Target, phosphoglycerate kinase: MGLDMYACTVPAGTISKPVDFVDDITVMDKDECRESRECVQGLFYWRKCPDLHGWMEKLYREKGGRDQDFNCAPVQLTMEDIERLEADILSDSLPKTGGFFFGASDTEADKPMHLEFVAKAKAALDEGLEVYYDSWW

Starting nanobody, numbered sequentially along the chain: QLQLVESGGGLVQPGGSLRLSCEASGFTVSDSKMYWYRQAPGKQRELVAFIYDDGTIYYADSVKGRFTISRDNAKNTVYLQMNSLRPEDTAIYYCVTAQRVRGRNSKYWGKGTPVTVSS

In silico complex, binder last:
């Protein structure tokens, strides 16, 4: 058990602010929406990738996020954000994030997986969906 | 309906001890991520300790060696044993759980129990 990391999609217009939009997502969690693409859908899952988590935390802070632990604190990923992430992955510029609980990232082993996420996120954004990152630890 | 009820706070002299309790309802403590946070006057909330369903435990550096988190699964209760208390430990202490429901992670906070460490 430890850091679980999620990317999800929601329909256009769902997310009302760039961070801390749990209430927006809660509305999409109704039973009548559960089997519909018009609701929250899973896009990607990571386990214990602390350097990516650190990158997401930097973005969260840039967008005005105030959760001091960056735990259960969603952040929207726009196309611009995904393009920045891709550049940082390709240049080996993800922040070195560590600590007792999170473990350590393996930059070379993780790169193909992170680029796969980038591709899926771009495809979802091109379809007009909104994408966000959430985690818990 | 999910509830967290803290108790055990109060006034204590430096060097003293208190045991905080957090009784949970609407979910099972042994299956959950459980945290203690505190907030001193004029400061932001800070993580103090956590215990996870798998038994993983963490302490903030400021309390390591003095505080002990534990749980009693039969009572659905989490505890924070606070020893060697210092004036800087004065805060409202909150029991917190994280829960995941379809596409979102949410923290749920108790009302808090105040702890004052003063002569």

All structures and effects on binding described here are computed predictions, not measurements.

## Trial 1: Positions 54 and 100

The binder's Asp54, in CDR2, grazes target Met1, while its Arg100, in CDR3, rests against target Tyr6 and Trp136. What happens on swapping aspartate 54 to glutamate and arginine 100 to phenylalanine?

Result: The pair is predicted to be severely damaging, so the starting design remains the incumbent. The variant cannot be placed reliably on the target, and neither swap can be blamed alone.

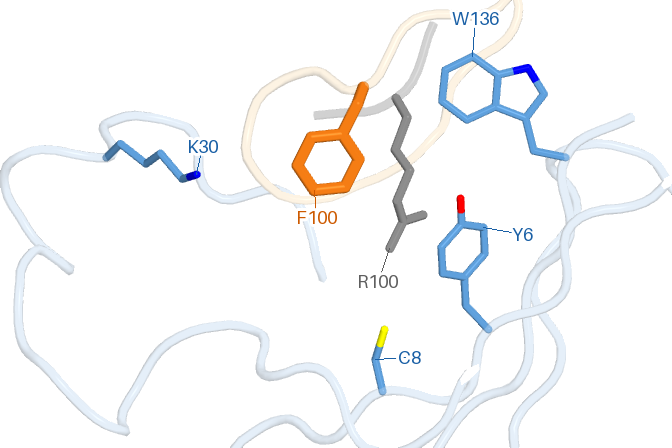
Arginine 100 to phenylalanine near target Tyr6 and Trp136, with the old side chain gray, the new one orange and target residues blue. These views use one predicted model apiece and draw its polar contacts as dashes; a bond that most other predictions lack is treated as absent in the text.

## Trial 2: Positions 54 and 105

Binder Asn105, in CDR3, sits against target Cys72 and Trp136 and hydrogen bonds with Asp134 and Ser135. How does asparagine 105 to proline fare, together with aspartate 54 to glutamate near target Met1?

Result: A large predicted loss, with no dependable binding geometry. Proline restricts the backbone and lacks an amide hydrogen, so it may disrupt the backbone hydrogen bond to target Asp134, though this trial does not isolate it.

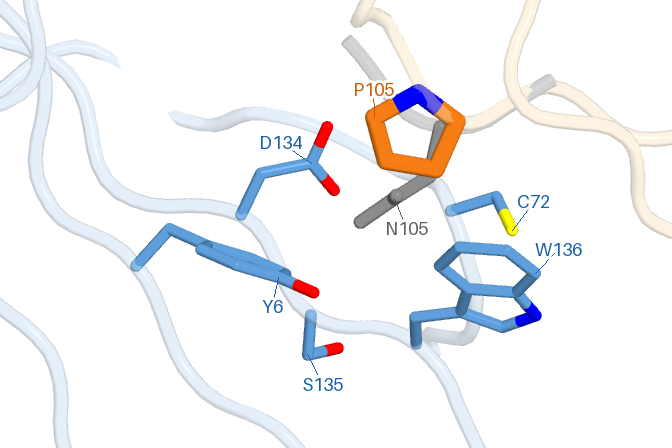
Asparagine 105 to proline, with target Cys72, Asp134, Ser135 and Trp136.

## Trial 3: Position 106

Binder Ser106, in CDR3, only brushes target Val22 and Cys72. What does serine 106 to arginine do?

Result: The swap comes out ahead in the prediction and is carried forward in the new incumbent. Arg106 lies against target Val22 and forms a salt bridge with Asp23, while binder Arg102 loses its salt bridge to target Asp29. The longer side chain probably helps by reaching a surface that serine hardly touches.

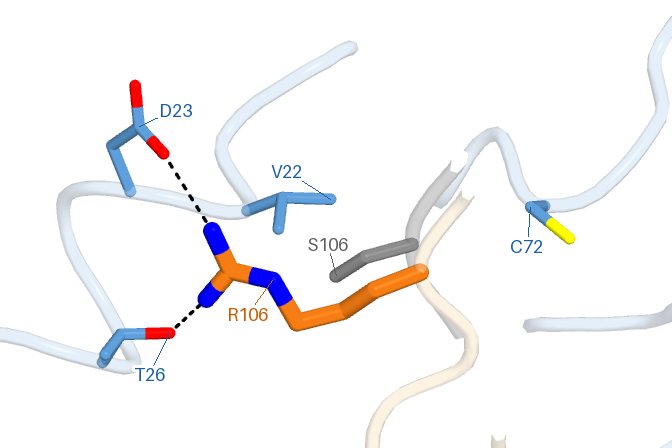
Serine 106 to arginine, with target Val22, Asp23, Thr26 and Cys72.

## Trial 4: Positions 58 and 100

Binder Tyr58, in CDR2, leans on target Phe101, and binder Arg100 still meets target Tyr6 and Trp136. What follows from tyrosine 58 to phenylalanine with arginine 100 to lysine?

Result: Predicted binding is sharply reduced, and no convincing complex emerges. One swap keeps the aromatic ring and the other keeps the positive charge, yet together they evidently remove something important.

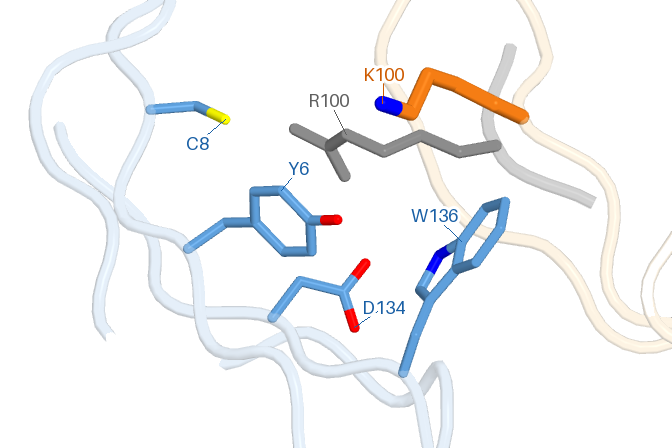
Arginine 100 to lysine, with target Tyr6, Cys8, Asp134 and Trp136.

## Trial 5: Position 100

What if arginine 100 to lysine is made alone, changing only the binder side chain that lies on target Tyr6 and Trp136?

Result: The predicted effect is strongly negative, and the binder's placement is uncertain. This swap is enough to account for trial 4. A likely reason is that arginine's flat guanidinium group can stack on aromatic rings in a way that lysine's compact amino group cannot.

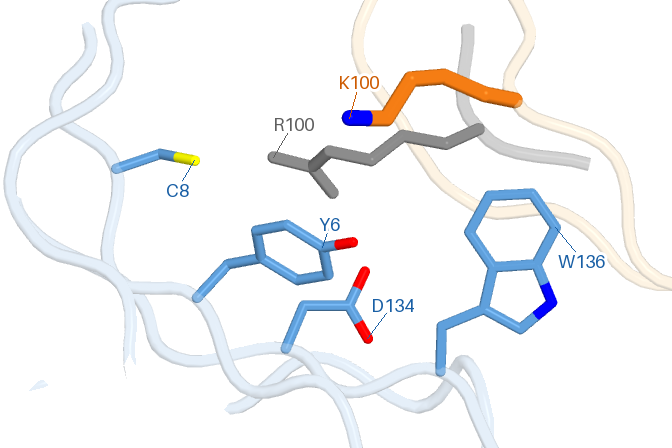
Arginine 100 to lysine beside target Tyr6 and Trp136.

## Trial 6: Positions 33 and 100

Binder Lys33, in CDR1, hydrogen bonds to the backbone of target Gly2 and lies along Trp136 and Trp137. How does lysine 33 to asparagine combine with arginine 100 to lysine, at the contact with target Tyr6 and Trp136?

Result: The variant comes out far behind in the prediction, without a trustworthy pose. Lysine at 100 does this by itself, so little can be learned about position 33.

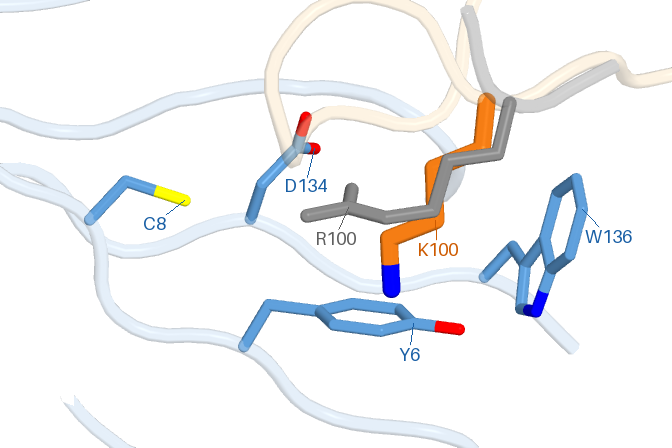
Arginine 100 to lysine near target Tyr6 and Trp136, with the variant overlaid on the earlier design's pose.

## Trial 7: Positions 100 and 105

Binder Arg100 and Asn105 both touch target Trp136, and Asn105 also hydrogen bonds to the same strand at Asp134 and Ser135. What comes of arginine 100 to proline plus asparagine 105 to serine?

Result: A heavy predicted loss, leaving no clear binding mode. Proline removes the long side chain and may bend CDR3, while serine shortens the reach toward the strand. Either could contribute.

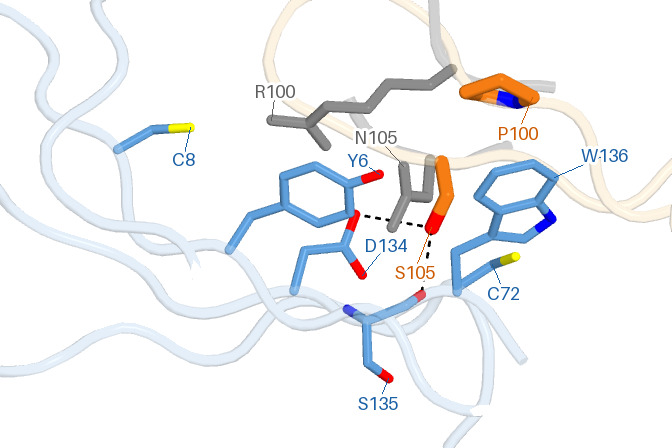
Arginine 100 to proline and asparagine 105 to serine, with target Tyr6, Asp134, Ser135 and Trp136.

## Trial 8: Positions 33 and 106

Binder Lys33 contacts target Gly2, Trp136 and Trp137, and binder Arg106 engages target Val22 and Asp23. What is the effect of lysine 33 to proline with arginine 106 to tyrosine?

Result: The combination is predicted to be highly damaging, and its contacts cannot be read with confidence. Proline may distort CDR1, and tyrosine cannot keep the salt bridge, but their effects are not separated.

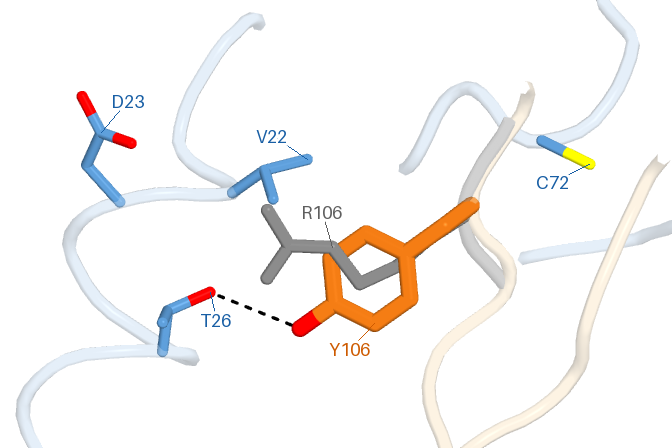
Arginine 106 to tyrosine, with target Val22, Asp23, Thr26 and Cys72.

## Trial 9: Positions 35 and 106

Binder Tyr35, in CDR1, hydrogen bonds to target Asn71 and the backbone of Trp137. How does tyrosine 35 to serine fare alongside arginine 106 to tyrosine, at the contact with target Val22 and Asp23?

Result: Predicted binding is greatly reduced, with no reliable pose. Serine may be too short to reach Tyr35's partners. Tyrosine at 106 again arrives with another swap, so its own effect is unknown.

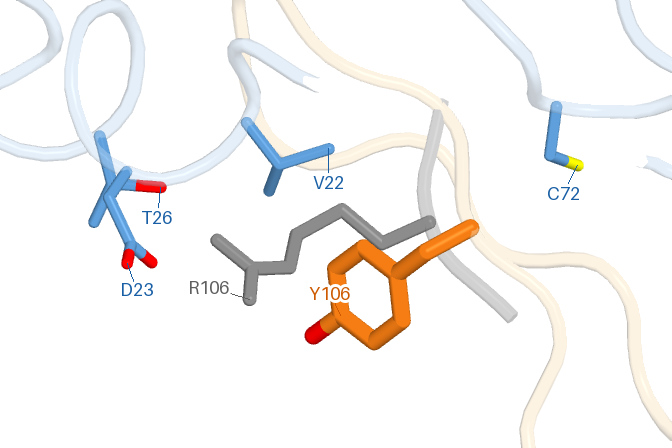
Arginine 106 to tyrosine beside target Val22 and Asp23.

## Trial 10: Position 35

What happens when the only swap is tyrosine 35 to arginine, replacing the binder residue that links target Asn71 and Trp137?

Result: This variant falls far behind the incumbent in the prediction and finds no well-defined position on the target. Arginine is long and can donate hydrogen bonds, so the site seems to need something more particular, probably a rigid ring holding a hydroxyl in place.

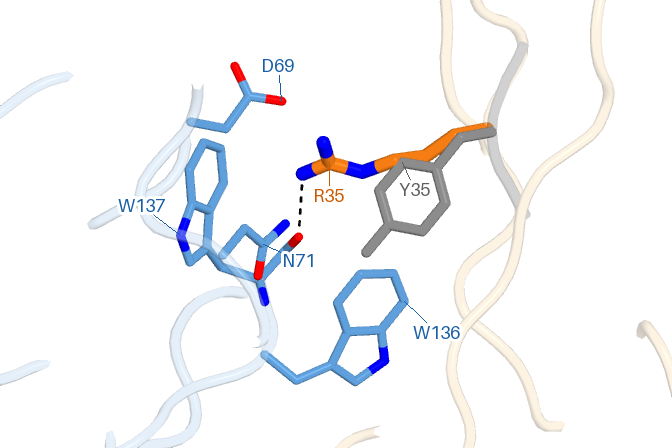
Tyrosine 35 to arginine, with target Asp69, Asn71, Trp136 and Trp137.

## Trial 11: Positions 58 and 98

Binder Ala98, in CDR3, sits against target Trp136, and binder Tyr58 against target Phe101. What do tyrosine 58 to phenylalanine and alanine 98 to leucine do together?

Result: A large predicted loss, and the complex is too uncertain to interpret. Leucine may be too bulky where a methyl group already reaches Trp136, although a cost from losing the hydroxyl at 58 cannot be excluded.

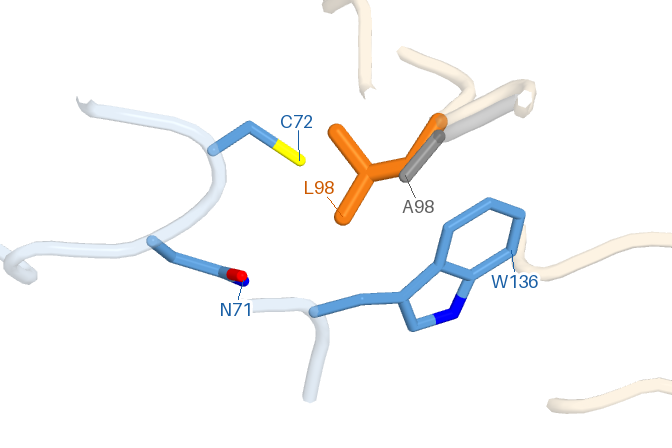
Alanine 98 to leucine, with target Asn71, Cys72 and Trp136.

## Trial 12: Position 100

Binder Arg100 reaches across to target Tyr6 and Trp136. How does the design respond to arginine 100 to threonine alone?

Result: The swap is predicted to be very damaging, yielding no credible docked arrangement. Short, branched threonine presumably cannot cover the two aromatic residues. Taken with lysine, it suggests that arginine's reach and flat tip matter.

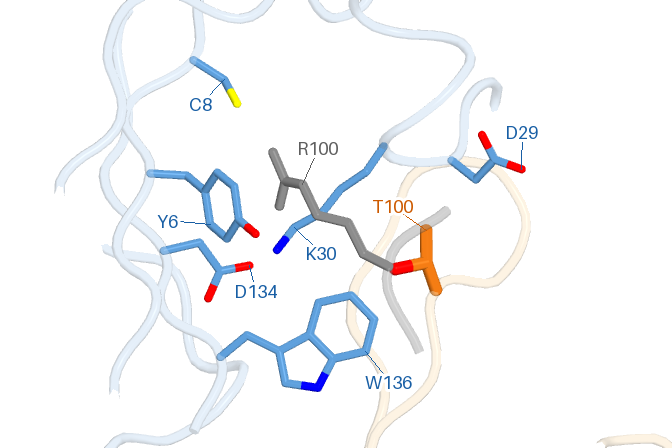
Arginine 100 to threonine, with target Tyr6, Asp134 and Trp136.

## Trial 13: Positions 54 and 56

Binder Asp54 and Thr56, both in CDR2, make only glancing contact with target Met1. What follows from aspartate 54 to glutamate and threonine 56 to asparagine?

Result: The pair is predicted to be tolerated, with binding about unchanged, and the incumbent stays. Asn56 settles against Met1, Glu54 has no consistent partner, and binder Tyr52 loses its packing and hydrogen bond with target Trp137. These changes may offset one another or simply matter little. Tolerance of Glu54 here suggests that the swaps at 100 and 105 drive the losses in trials 1 and 2.

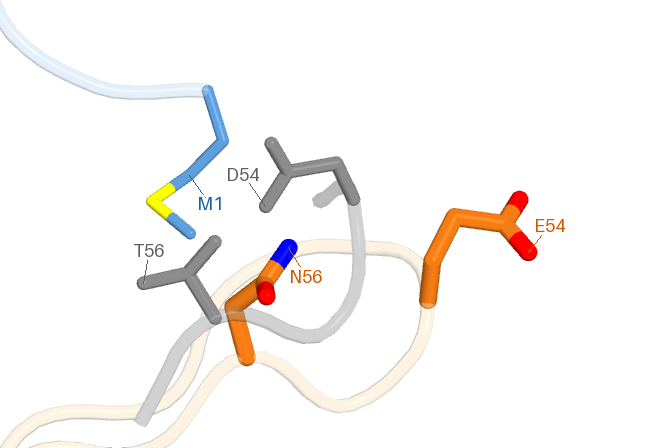
Aspartate 54 to glutamate and threonine 56 to asparagine, with target Met1.

## Trial 14: Positions 35 and 100

Binder Tyr35 hydrogen bonds to target Asn71 and Trp137, while binder Arg100 covers target Tyr6 and Trp136. What is the outcome of tyrosine 35 to leucine with arginine 100 to methionine?

Result: The predicted effect is strongly negative, with no settled pose. Hydrophobic bulk apparently cannot stand in for both the hydroxyl-bearing ring and the guanidinium group, though the share of each swap is unknown.

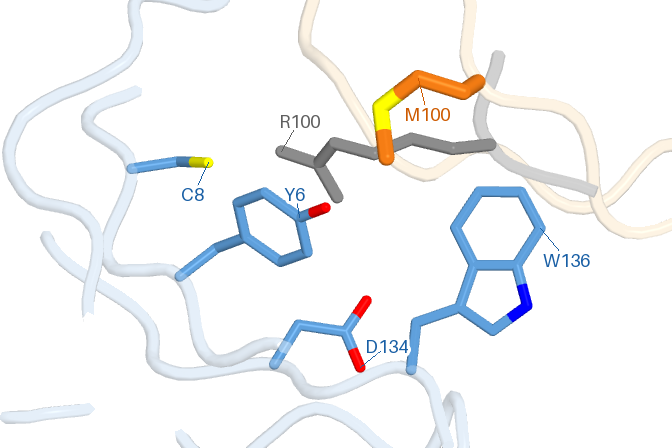
Arginine 100 to methionine, with target Tyr6, Cys8, Asp134 and Trp136.

## Trial 15: Positions 52 and 106

Binder Tyr52, in CDR2, touches target Gly2 and Trp137 and hydrogen bonds to the latter's backbone. Binder Arg106 meets target Val22 and pairs with Asp23. What comes of tyrosine 52 to aspartate plus arginine 106 to leucine?

Result: Predicted binding is improved, and both swaps enter the incumbent. Asp52 hydrogen bonds to the backbone of target Gly2, while Leu106 only skims Val22. Binder Arg102 regains its salt bridge with target Asp29 and packs against it, and binder Arg104 gains a hydrogen bond to target Thr26 while losing contact with Tyr132. CDR3 may now sit better against the target's helix, but neither swap can take the credit alone.

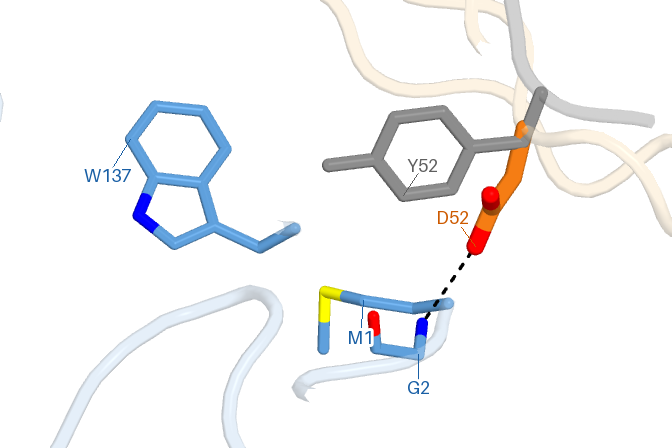
Tyrosine 52 to aspartate, with target Met1, Gly2 and Trp137.

## Trial 16: Positions 35 and 50

Binder Tyr35 and Phe50, the latter in CDR2, both press on target Trp137, and Tyr35 keeps its hydrogen bonds. How do tyrosine 35 to asparagine and phenylalanine 50 to leucine fare?

Result: A steep predicted loss, so neither is kept. Asn35 scarcely reaches Trp137, and Leu50 makes no lasting target contact. Binder Lys33 gains a salt bridge with target Asp4 but also nears the like-charged Arg47, and binder Arg102 loses its bridge to target Asp29. Removing both rings probably leaves Trp137 poorly supported.

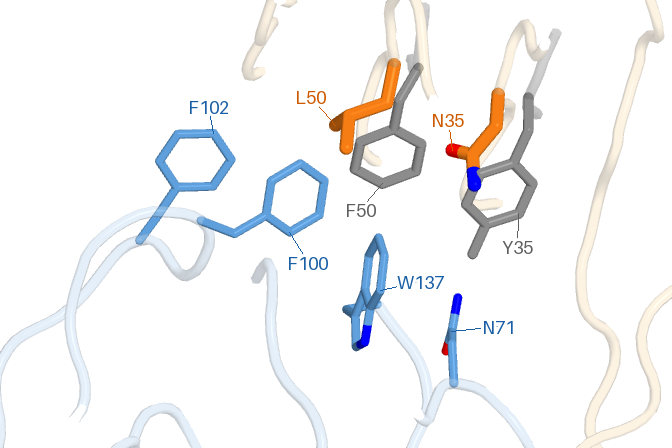
Tyrosine 35 to asparagine and phenylalanine 50 to leucine, with target Asn71, Phe100 and Trp137.

## What the predictions favor

The best design comes from trial 15 and differs from the start by tyrosine 52 to aspartate and serine 106 to leucine. It comes out far ahead of the start in the prediction, with moderate confidence in its modelled interface.

Its sequence: QLQLVESGGGLVQPGGSLRLSCEASGFTVSDSKMYWYRQAPGKQRELVAFIDDDGTIYYADSVKGRFTISRDNAKNTVYLQMNSLRPEDTAIYYCVTAQRVRGRNLKYWGKGTPVTVSS

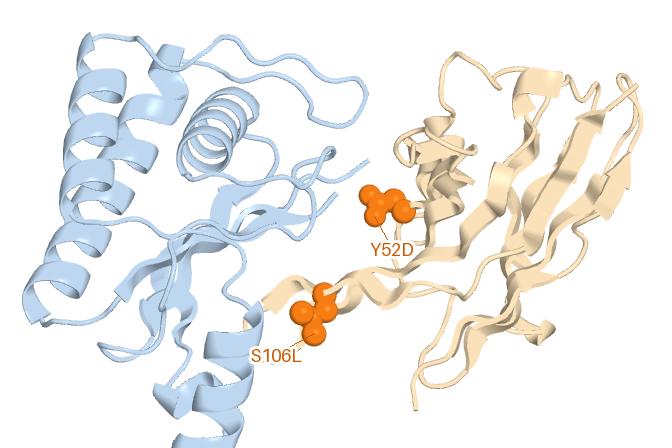
The whole final complex, with the target pale blue, the binder pale orange and the side chains that differ from the start as orange spheres.

The predictions favor a binder built around target Trp136 and Trp137. The firmest evidence, from single swaps, supports arginine at binder position 100, lying on target Tyr6 and Trp136, and tyrosine at 35, linking target Asn71 and Trp137. Paired swaps suggest, less firmly, keeping the binder's long Lys33, aromatic Phe50, small Ala98 and hydrogen-bonding Asn105. Binder Tyr37, Gln44, Arg102, Arg104 and Lys107 add polar contacts that no trial tests directly.

The room for predicted gains lies around this core. Aspartate at 52 with leucine at 106 is the favored combination, and positions 54 and 56 accept modest polar swaps. The predictions argue against replacing Arg100, even with lysine, or removing the ring at 35. More tentatively, they disfavor extra bulk at 98 and proline at contacting loop positions.